Scientist: The target is the Cupin 2 conserved barrel from Burkholderiaceae.

Target sequence: MSTRNILVLAAAFVFGASHALAHDTAGAEEIVTPVMKQAIPEAAGKNVLMATVFYKPGQASEAHTHPGSIFAYVLEGRVTSQLEGSPAKTYGPGESWYEPPGAHHVVSKNASATKPAKLLVFAIAGDGEPIKQPLPH

Starting minibinder: SLAKEILDFFEEAAAGNDVNSLEMKVKFMRIAVKFMKYMIKNTTDPKKKKEFKRKLREFQKILKKLEAQLQ

Co-folded model of the target and the binder:
Amino acid sequence: MSTRNILVLAAAFVFGASHALAHDTAGAEEIVTPVMKQAIPEAAGKNVLMATVFYKPGQASEAHTHPGSIFAYVLEGRVTSQLEGSPAKTYGPGESWYEPPGAHHVVSKNASATKPAKLLVFAIAGDGEPIKQPLPH
Amino acid sequence: SLAKEILDFFEEAAAGNDVNSLEMKVKFMRIAVKFMKYMIKNTTDPKKKKEFKRKLREFQKILKKLEAQLQ
């Protein structure tokens, strides 16, 4: 059950991974807008993905992990991000962070209760590999 | 390839380079601009192309400011 019946990972950009997320989290989850996915010829079976992530005021992502690397850059607003084992930090426009493969991203949230936030994100992911997964139990 | 450039960028980050350094931000935004230009060239949907051009202008403004700080 680690993946909901909507694990449909092509669609995971829309909702993230969790049970019945749409009915109880329509305003609680970030909106991921895919921009590009491109194969890396030099690394067979790997792709670069580019997306924007939009957080409504007060929105948070569920804790998750990424099999591949993530780079996030704040385009607008302020985002609090924490990788397990490191202090939480709040990033403003023009600031960025790196998530190594398999890092546990335990906090990712809009730091403002009144203003939206937006990220530009690049990810490395293998063919058929989810961009993000729930943290293991 | 352009995808290789971003892979190399991630390798620099994994090696411990500060991704918040001015140099790393410039490298990233140069790559982002190149991706947006590629998407504009390869997109036939006029609505998406218009959105990509708007993103390109936004990223180019950011890159110009960053490069000015680097000089």
């Amino acid at each position: 059950m680690s993946t909901r019946n909507i694990l449909v990972l092509a669609a995971a950009f829309v909702f993230g991974a969790s049970h019945a997320l749409a009915h109880d989290t329509a305003g609680a989850e970030e909106i991921v807008t895919p921009v590009m996915k491109q194969a890396i010829p030099e690394a067979a079976g790997k792709n670069v993905l580019m997306a924007t992530v939009f957080y409504k005021p007060g929105q948070a992502s569920e804790a998750h992990t990424h099999p591949g690397s993530i780079f996030a850059y704040v385009l607008e607003g302020r985002v609090t991000s924490q990788l397990e084992g490191s202090p939480a930090k709040t990033y403003g426009p023009g600031e960025s962070w790196y998530e190594p493969p398999g890092a546990h991203h335990v906090v990712s949230k809009n730091a403002s209760a009144t203003k939206p936030a937006k990220l530009l994100v690049f990810a490395i992911a293998g063919d058929g590999e989810p961009i993000k997964q729930p943290l293991p139990h | 390839s352009l995808a290789k450039e971003i892979l190399d960028f991630f390798e620099e980050a994994a090696a411990g380079n500060d991704v918040n350094s001015l140099e790393m931000k410039v490298k990233f935004m140069r790559i982002a601009v190149k991706f947006m230009k590629y998407m504009i060239k390869n997109t036939t949907d006029p609505k998406k192309k218009k959105e990509f051009k708007r993103k390109l202008r936004e990223f180019q403004k950011i890159l110009k400011k960053l490069e000015a700080q680097l000089q």

Colleague: Every structure and outcome here comes from prediction, and no binding has been measured.

Scientist: With A to L at position 3 and F to I at position 10, in the binder's first helix, is binding tightened or loosened?

Colleague: Loosened, by the look of the prediction. Position 3 trades target I40 for P41. The F10 ring lies across target S69, I70, F71, Y98, F122 and I124, whereas isoleucine reaches only F71 and I124. Lost coverage is a plausible cause, though the edits aren't separated.

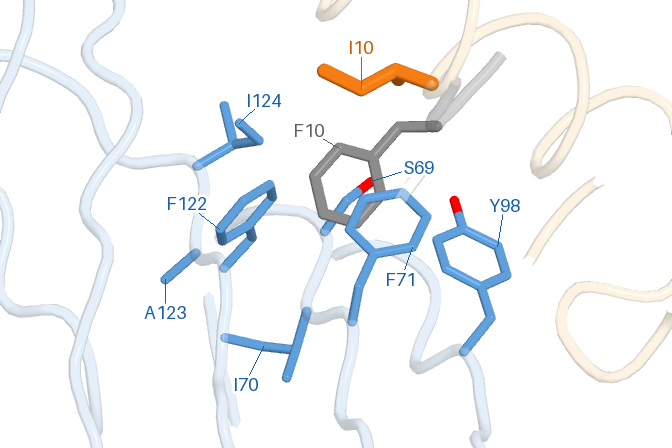
F to I at position 10 beside target F71, Y98, F122 and I124, with the old side chain gray, the new orange and target residues blue. Each close-up shows one of several predicted models, with close polar atoms joined by dashes; the discussion ignores those that don't recur across predictions.

Scientist: After E to P at position 58, in helix 3, does binding go down?

Colleague: Yes, it is predicted to. The glutamate only grazes target L75 and K118, and proline makes no steady contact. Proline lacks the backbone NH that a helix needs for hydrogen bonding, so the cost may be structural.

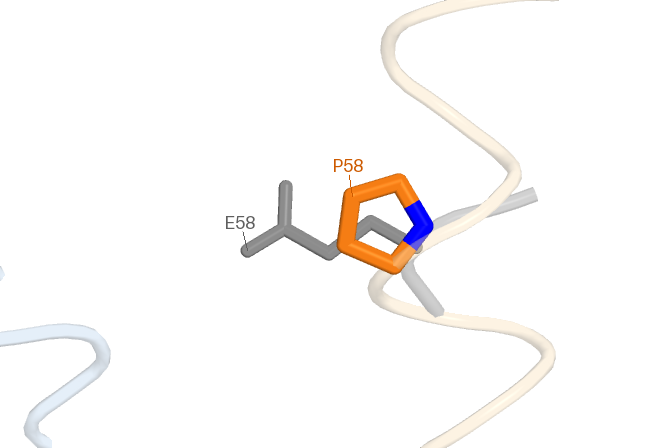
E to P at position 58, with the old binder overlaid on the new pose and no target residue near enough to draw.

Scientist: Does binding get worse or better with F to I at position 35 and M to F at position 39, in helix 2?

Colleague: Most likely neither, the prediction says. Isoleucine keeps the ring's contacts with target M36, M50 and F122, while F39 keeps target M36 and adds Q38. Both sites stay hydrophobic, which may explain the tolerance. The parent remains the starting design.

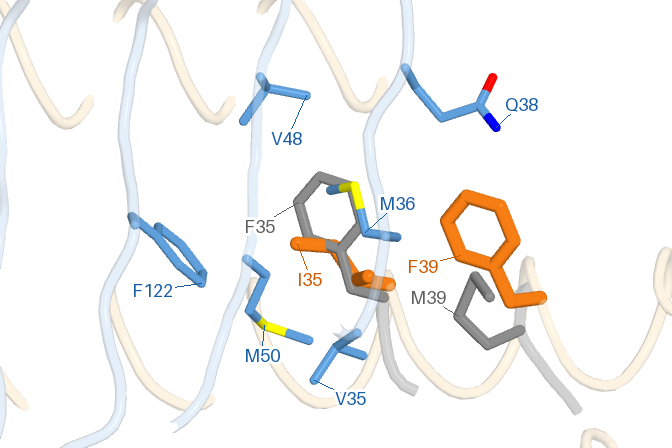
F to I at position 35 and M to F at position 39, near target M36, Q38, M50 and F122.

Scientist: Would V to I at position 19 and N to H at position 20, in the loop after helix 1, mature affinity?

Colleague: No, predicted affinity erodes sharply. Isoleucine keeps target W97 and Y98 but loses F71 and valine's backbone hydrogen bond to S96. Histidine touches target Y91 and still bonds to the S96 backbone, but drops asparagine's bond to that side chain. The larger pair may fit poorly against this strand.

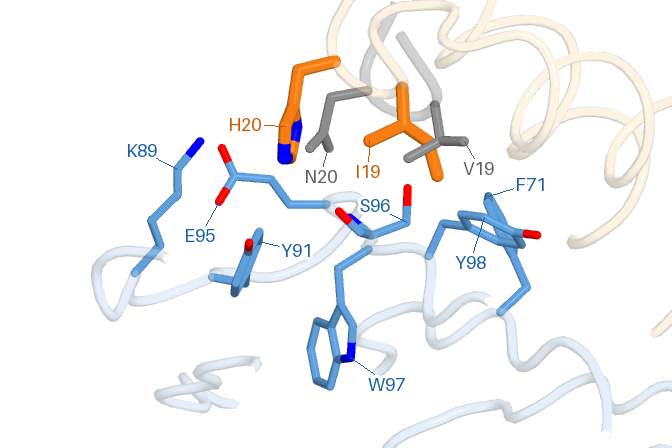
V to I at position 19 and N to H at position 20, beside target Y91, S96, W97 and Y98.

Scientist: Does F to I at position 52, in helix 3, retain, exceed or fall short of the parent's binding?

Colleague: It retains it, as modelled. The ring only brushes target V35 and isoleucine has no steady contact, so little seems at stake. Contacts come and go elsewhere without net benefit.

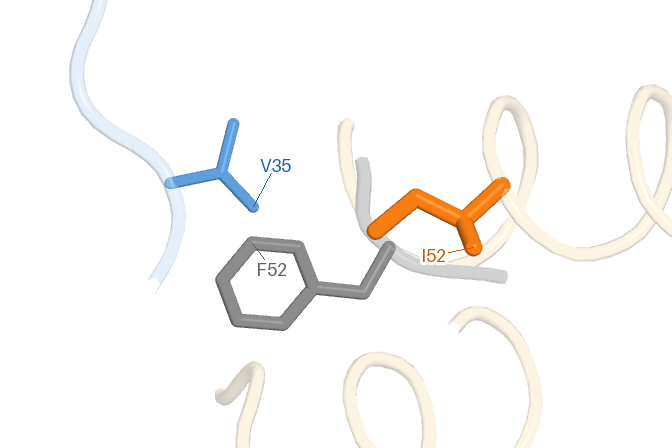
F to I at position 52, near target V35.

Scientist: Would F to Y at position 10 be worth keeping?

Colleague: No, predicted binding declines. Tyrosine keeps most of the ring's contacts and hydrogen-bonds to the backbone of target F122, but loses I70. Burying a hydroxyl in this largely nonpolar patch may cost more than the bond repays.

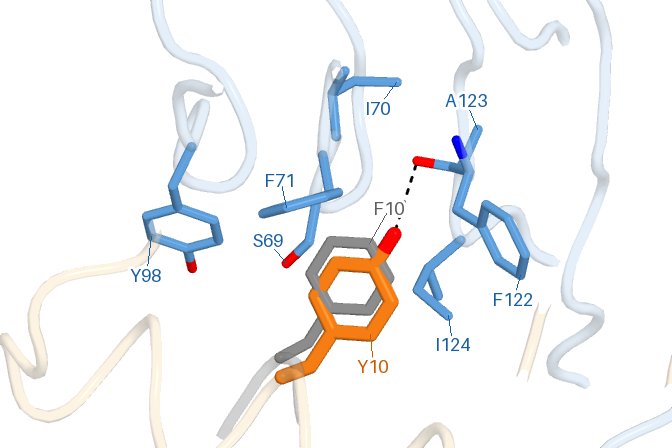
F to Y at position 10, among target S69, I70, F71, Y98, F122 and I124.

Scientist: Do K to E at position 4 and I to L at position 6, in helix 1, tighten or loosen binding?

Colleague: They appear to loosen it in the model. Leucine touches target V48 and F122, as isoleucine does. Position 4 stays against target E42, but now sets negative charge beside negative charge. Repulsion is the natural suspect, although leucine's shape could contribute.

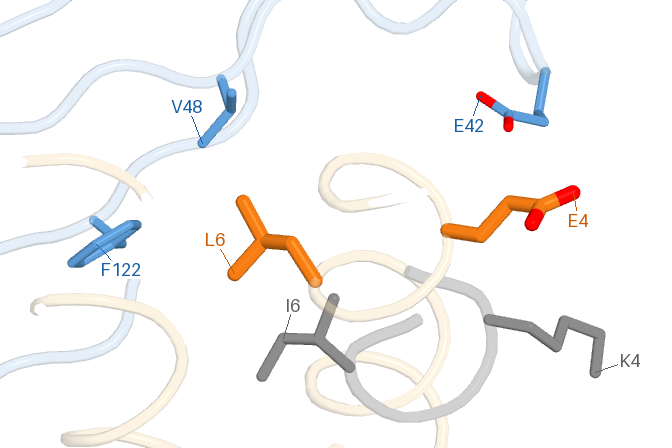
K to E at position 4 and I to L at position 6, with target E42, V48 and F122.

Scientist: After I to E at position 6 and F to W at position 28, does binding drop?

Colleague: Yes, steeply in the prediction, and the binder can't be placed reliably. In the parent, I6 meets target V48 and F122, while F28, in helix 2, sits among target F71, Y73, L120 and F122. A buried charge or an oversized ring could each disrupt that hydrophobic surface.

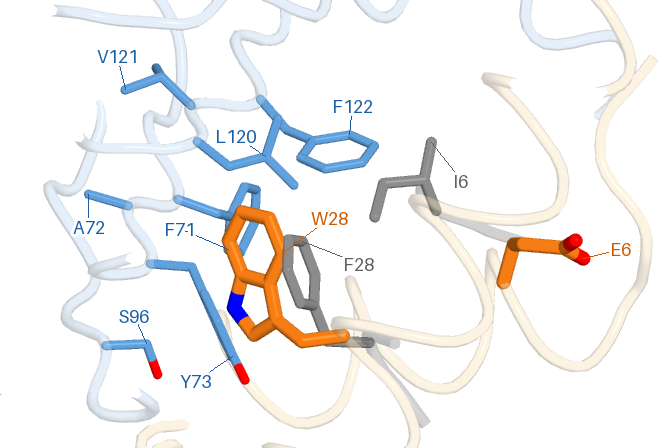
I to E at position 6 and F to W at position 28, with target F71, Y73, L120 and F122.

Scientist: Is binding worse or better with K to Y at position 55, in helix 3?

Colleague: Better, most likely, going by the prediction. Lysine hardly reaches target V35 and T52, while tyrosine rests against both. Its broad ring probably covers these strand residues better than a flexible, charged chain. Although binder N20 loses its bond to the target S96 side chain, this design becomes the parent.

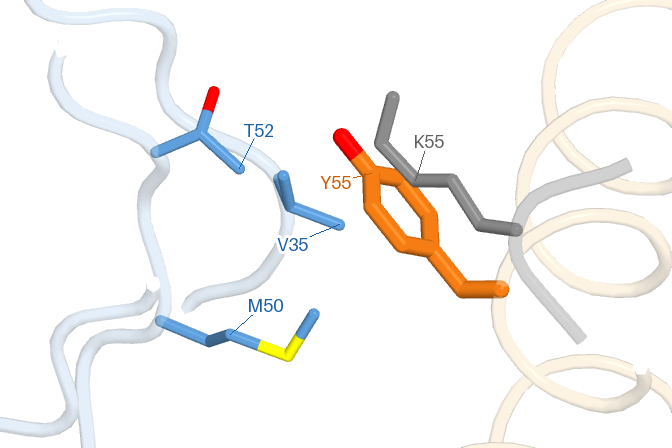
K to Y at position 55, beside target V35, M50 and T52.

Scientist: Would M to F at position 29, in helix 2, count as affinity-maturing?

Colleague: Yes, computed affinity rises. In this parent the methionine has no steady contact, whereas phenylalanine meets target Y73 and L120. A rigid ring seems to suit that aromatic and aliphatic pair, even though binder I6 and F10 slip off target F122. The edit is carried forward.

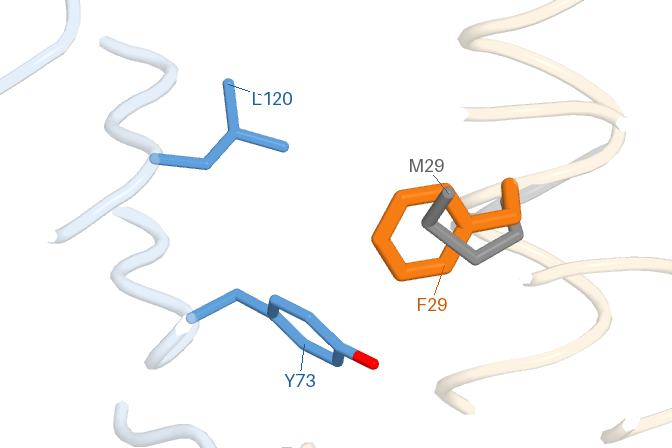
M to F at position 29, next to target Y73 and L120.

Scientist: How does F to I at position 52 compare with this new parent?

Colleague: It is expected to match its binding. The ring now rests on target V35 and isoleucine gives that up, while binder K48 gains a hydrogen bond to the V35 backbone. The ring looks dispensable in both backgrounds, but the parent is unchanged.

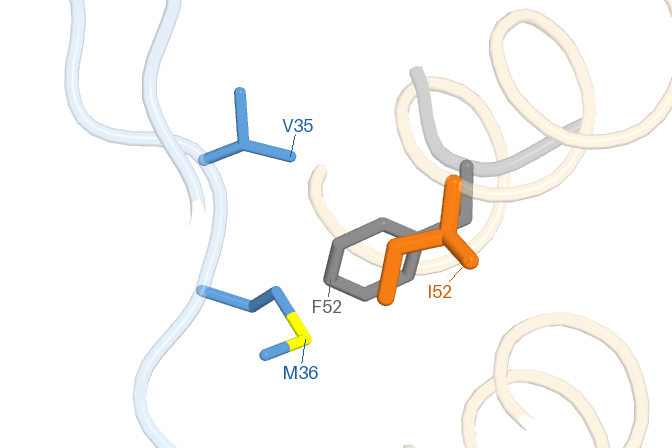
F to I at position 52, near target V35 and M36.

Scientist: Are F to L at position 35 and K to Q at position 48, in helices 2 and 3, worth adopting?

Colleague: Yes, predicted binding improves, and both enter the parent. Position 35 leaves target M36, Q38 and V48 for F122. K48 only skims target V35, and glutamine has no steady contact. Binder I6 and F10 regain target F122, and F28 gains L120, though F10 loses Y98. The smaller leucine may let the helices settle, but neither edit can take the credit alone.

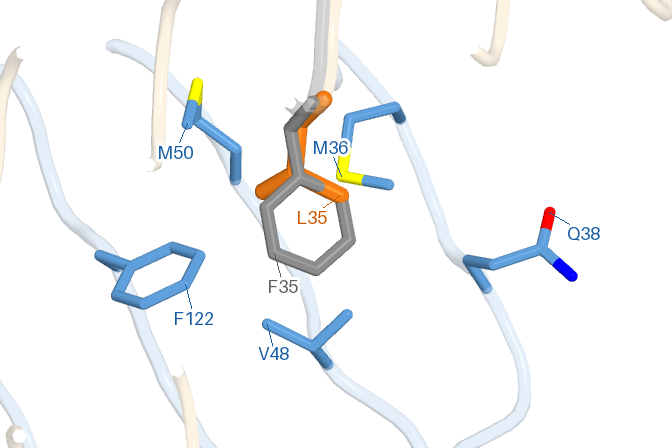
F to L at position 35, among target M36, Q38, V48, M50 and F122.

Scientist: With F to L at position 28, is binding tighter or looser?

Colleague: Looser, judging by the model. Leucine keeps target F71 and F122 but trades L120 for Y73, and binder F10 loses target I70 and F71. The ring may help seat its neighbors as well as supplying its own contacts.

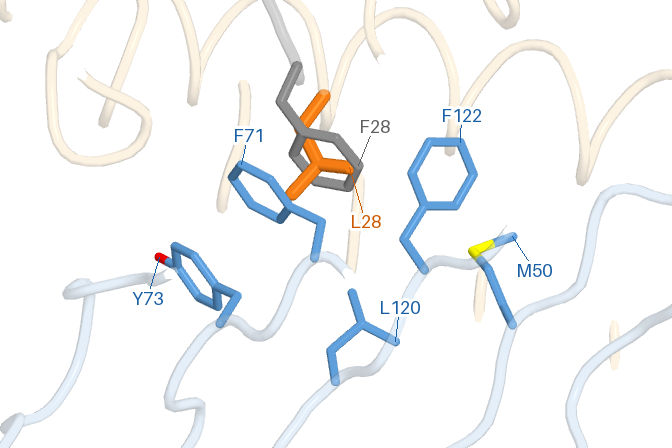
F to L at position 28, surrounded by target M50, F71, Y73, L120 and F122.

Scientist: Does binding fall after S to N at position 1, the binder's N-terminus?

Colleague: No, it is predicted to stay level. Both small polar residues hydrogen-bond to target E42, so they seem interchangeable. Serine stays.

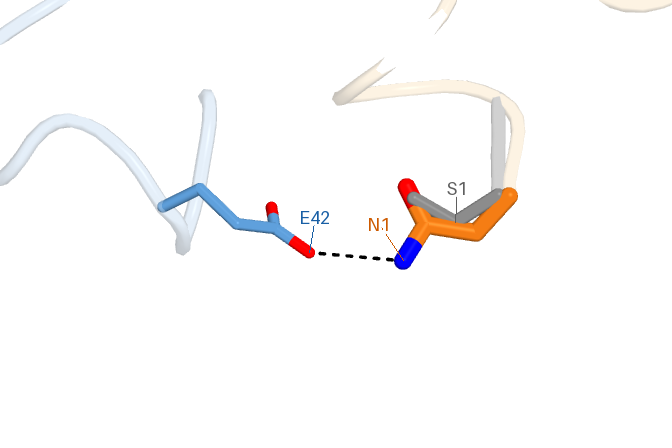
S to N at position 1, beside target E42.

Scientist: Do A to V at position 13, in helix 1, and L to M at position 35 make binding worse or better?

Colleague: Worse, the prediction suggests. Valine touches target Y98 as alanine does, and methionine adds target M36, V48 and M50 to F122. The extra contacts don't explain the decline. Valine's branched side chain is less suited to a helix, but its effect isn't isolated.

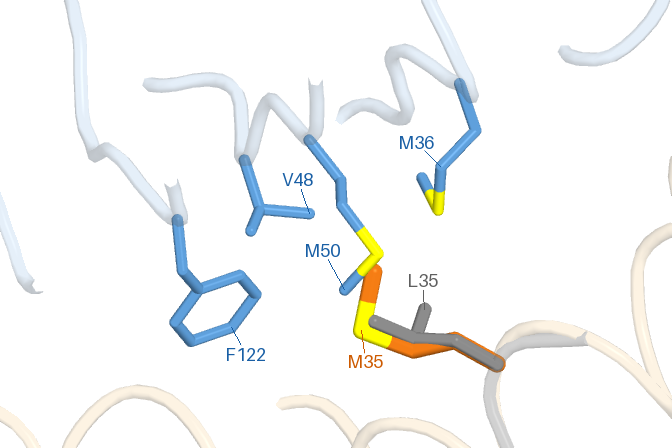
L to M at position 35 near target M36, V48, M50 and F122, with the old binder overlaid on the new pose.

Scientist: Would I to R at position 6 and K to Y at position 25, in helix 2, raise affinity?

Colleague: No, modelled affinity falls heavily, and no trustworthy placement emerges. In the parent, I6 lies against target V48 and F122, while K25 touches target Y73 and hydrogen-bonds to the G94 backbone. Arginine brings charge to a greasy site, and tyrosine lacks lysine's flexible amine, so either could be responsible.

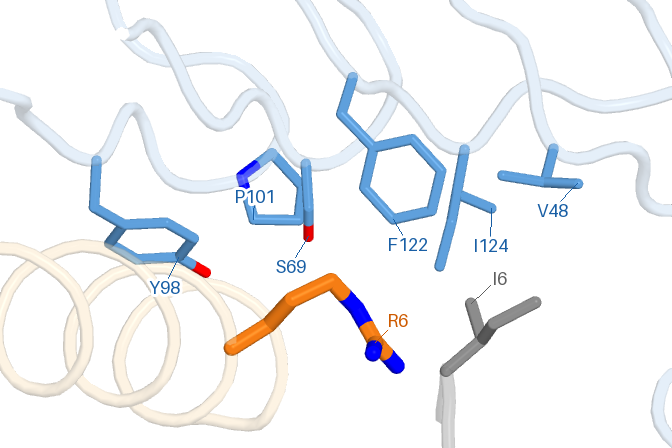
I to R at position 6 near target V48, F122 and I124, with the variant overlaid on the earlier design's pose.

Scientist: Does M to W at position 36, in helix 2, exceed, retain or fall short of the parent's binding?

Colleague: It falls short in the prediction. Methionine lies against target V35 and M36, but tryptophan meets L120 instead and the whole binder shifts. Binder S1 and V19 lose their hydrogen bonds to target E42 and S96. The bulky ring probably can't fit the original arrangement.

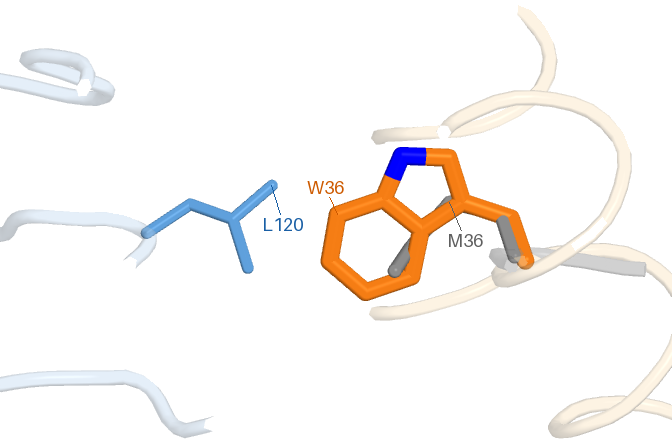
M to W at position 36 with target L120, the old binder overlaid on the new pose.

Scientist: Would A to I at position 14, in helix 1, be worth keeping?

Colleague: Not especially, as predicted binding barely changes. Isoleucine turns a glancing touch on target Y98 into a steady one, but binder F10 loses target I70, perhaps offsetting it. Alanine stays.

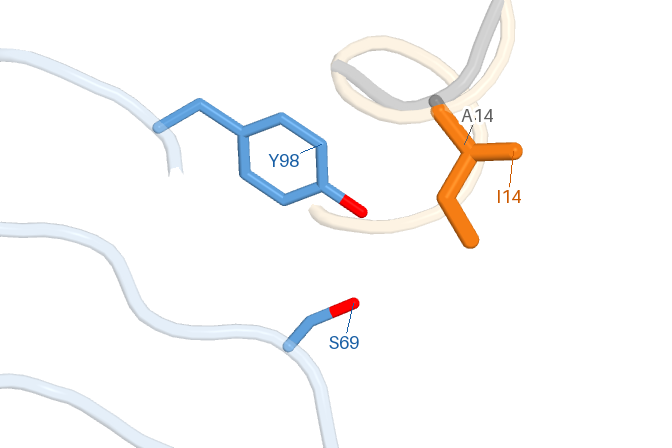
A to I at position 14, near target S69 and Y98.

Scientist: Which design comes out best overall?

Colleague: The one with M to F at position 29, F to L at position 35, K to Q at position 48 and K to Y at position 55. It is predicted to bind far better than the start, with a confidently modelled interface.

Its sequence: SLAKEILDFFEEAAAGNDVNSLEMKVKFFRIAVKLMKYMIKNTTDPKQKKEFKRYLREFQKILKKLEAQLQ

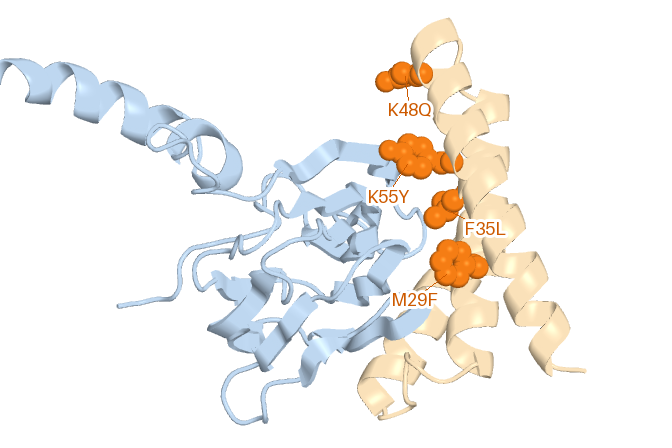
The final complex, with the target pale blue, the binder pale orange and side chains that differ from the start as orange spheres.

Scientist: So what does this target want from a binder?

Colleague: The predictions favor well-fitted hydrophobic cover of its strands, especially target F71, Y73, L120 and F122. On the binder, that means phenylalanine at positions 10 and 28, isoleucine at 6, and aromatic rings at 29 and 55, the latter against target V35. Position 35 suits a hydrophobic residue, with leucine favored in combination with Q48, and position 36 prefers methionine to tryptophan. Binder V19, N20 and K25 supply hydrogen bonds to target S96 and G94 and look best left alone, while positions 1, 14 and 52 tolerate the substitutions tried.

The predictions argue against proline within helix 3, a hydroxyl on the ring at 10 and a smaller residue at 28. From paired edits only, they also caution against charge at position 6 and an acid facing target E42. Extra contacts alone don't guarantee better predicted binding, so each side chain should fit without displacing its neighbors.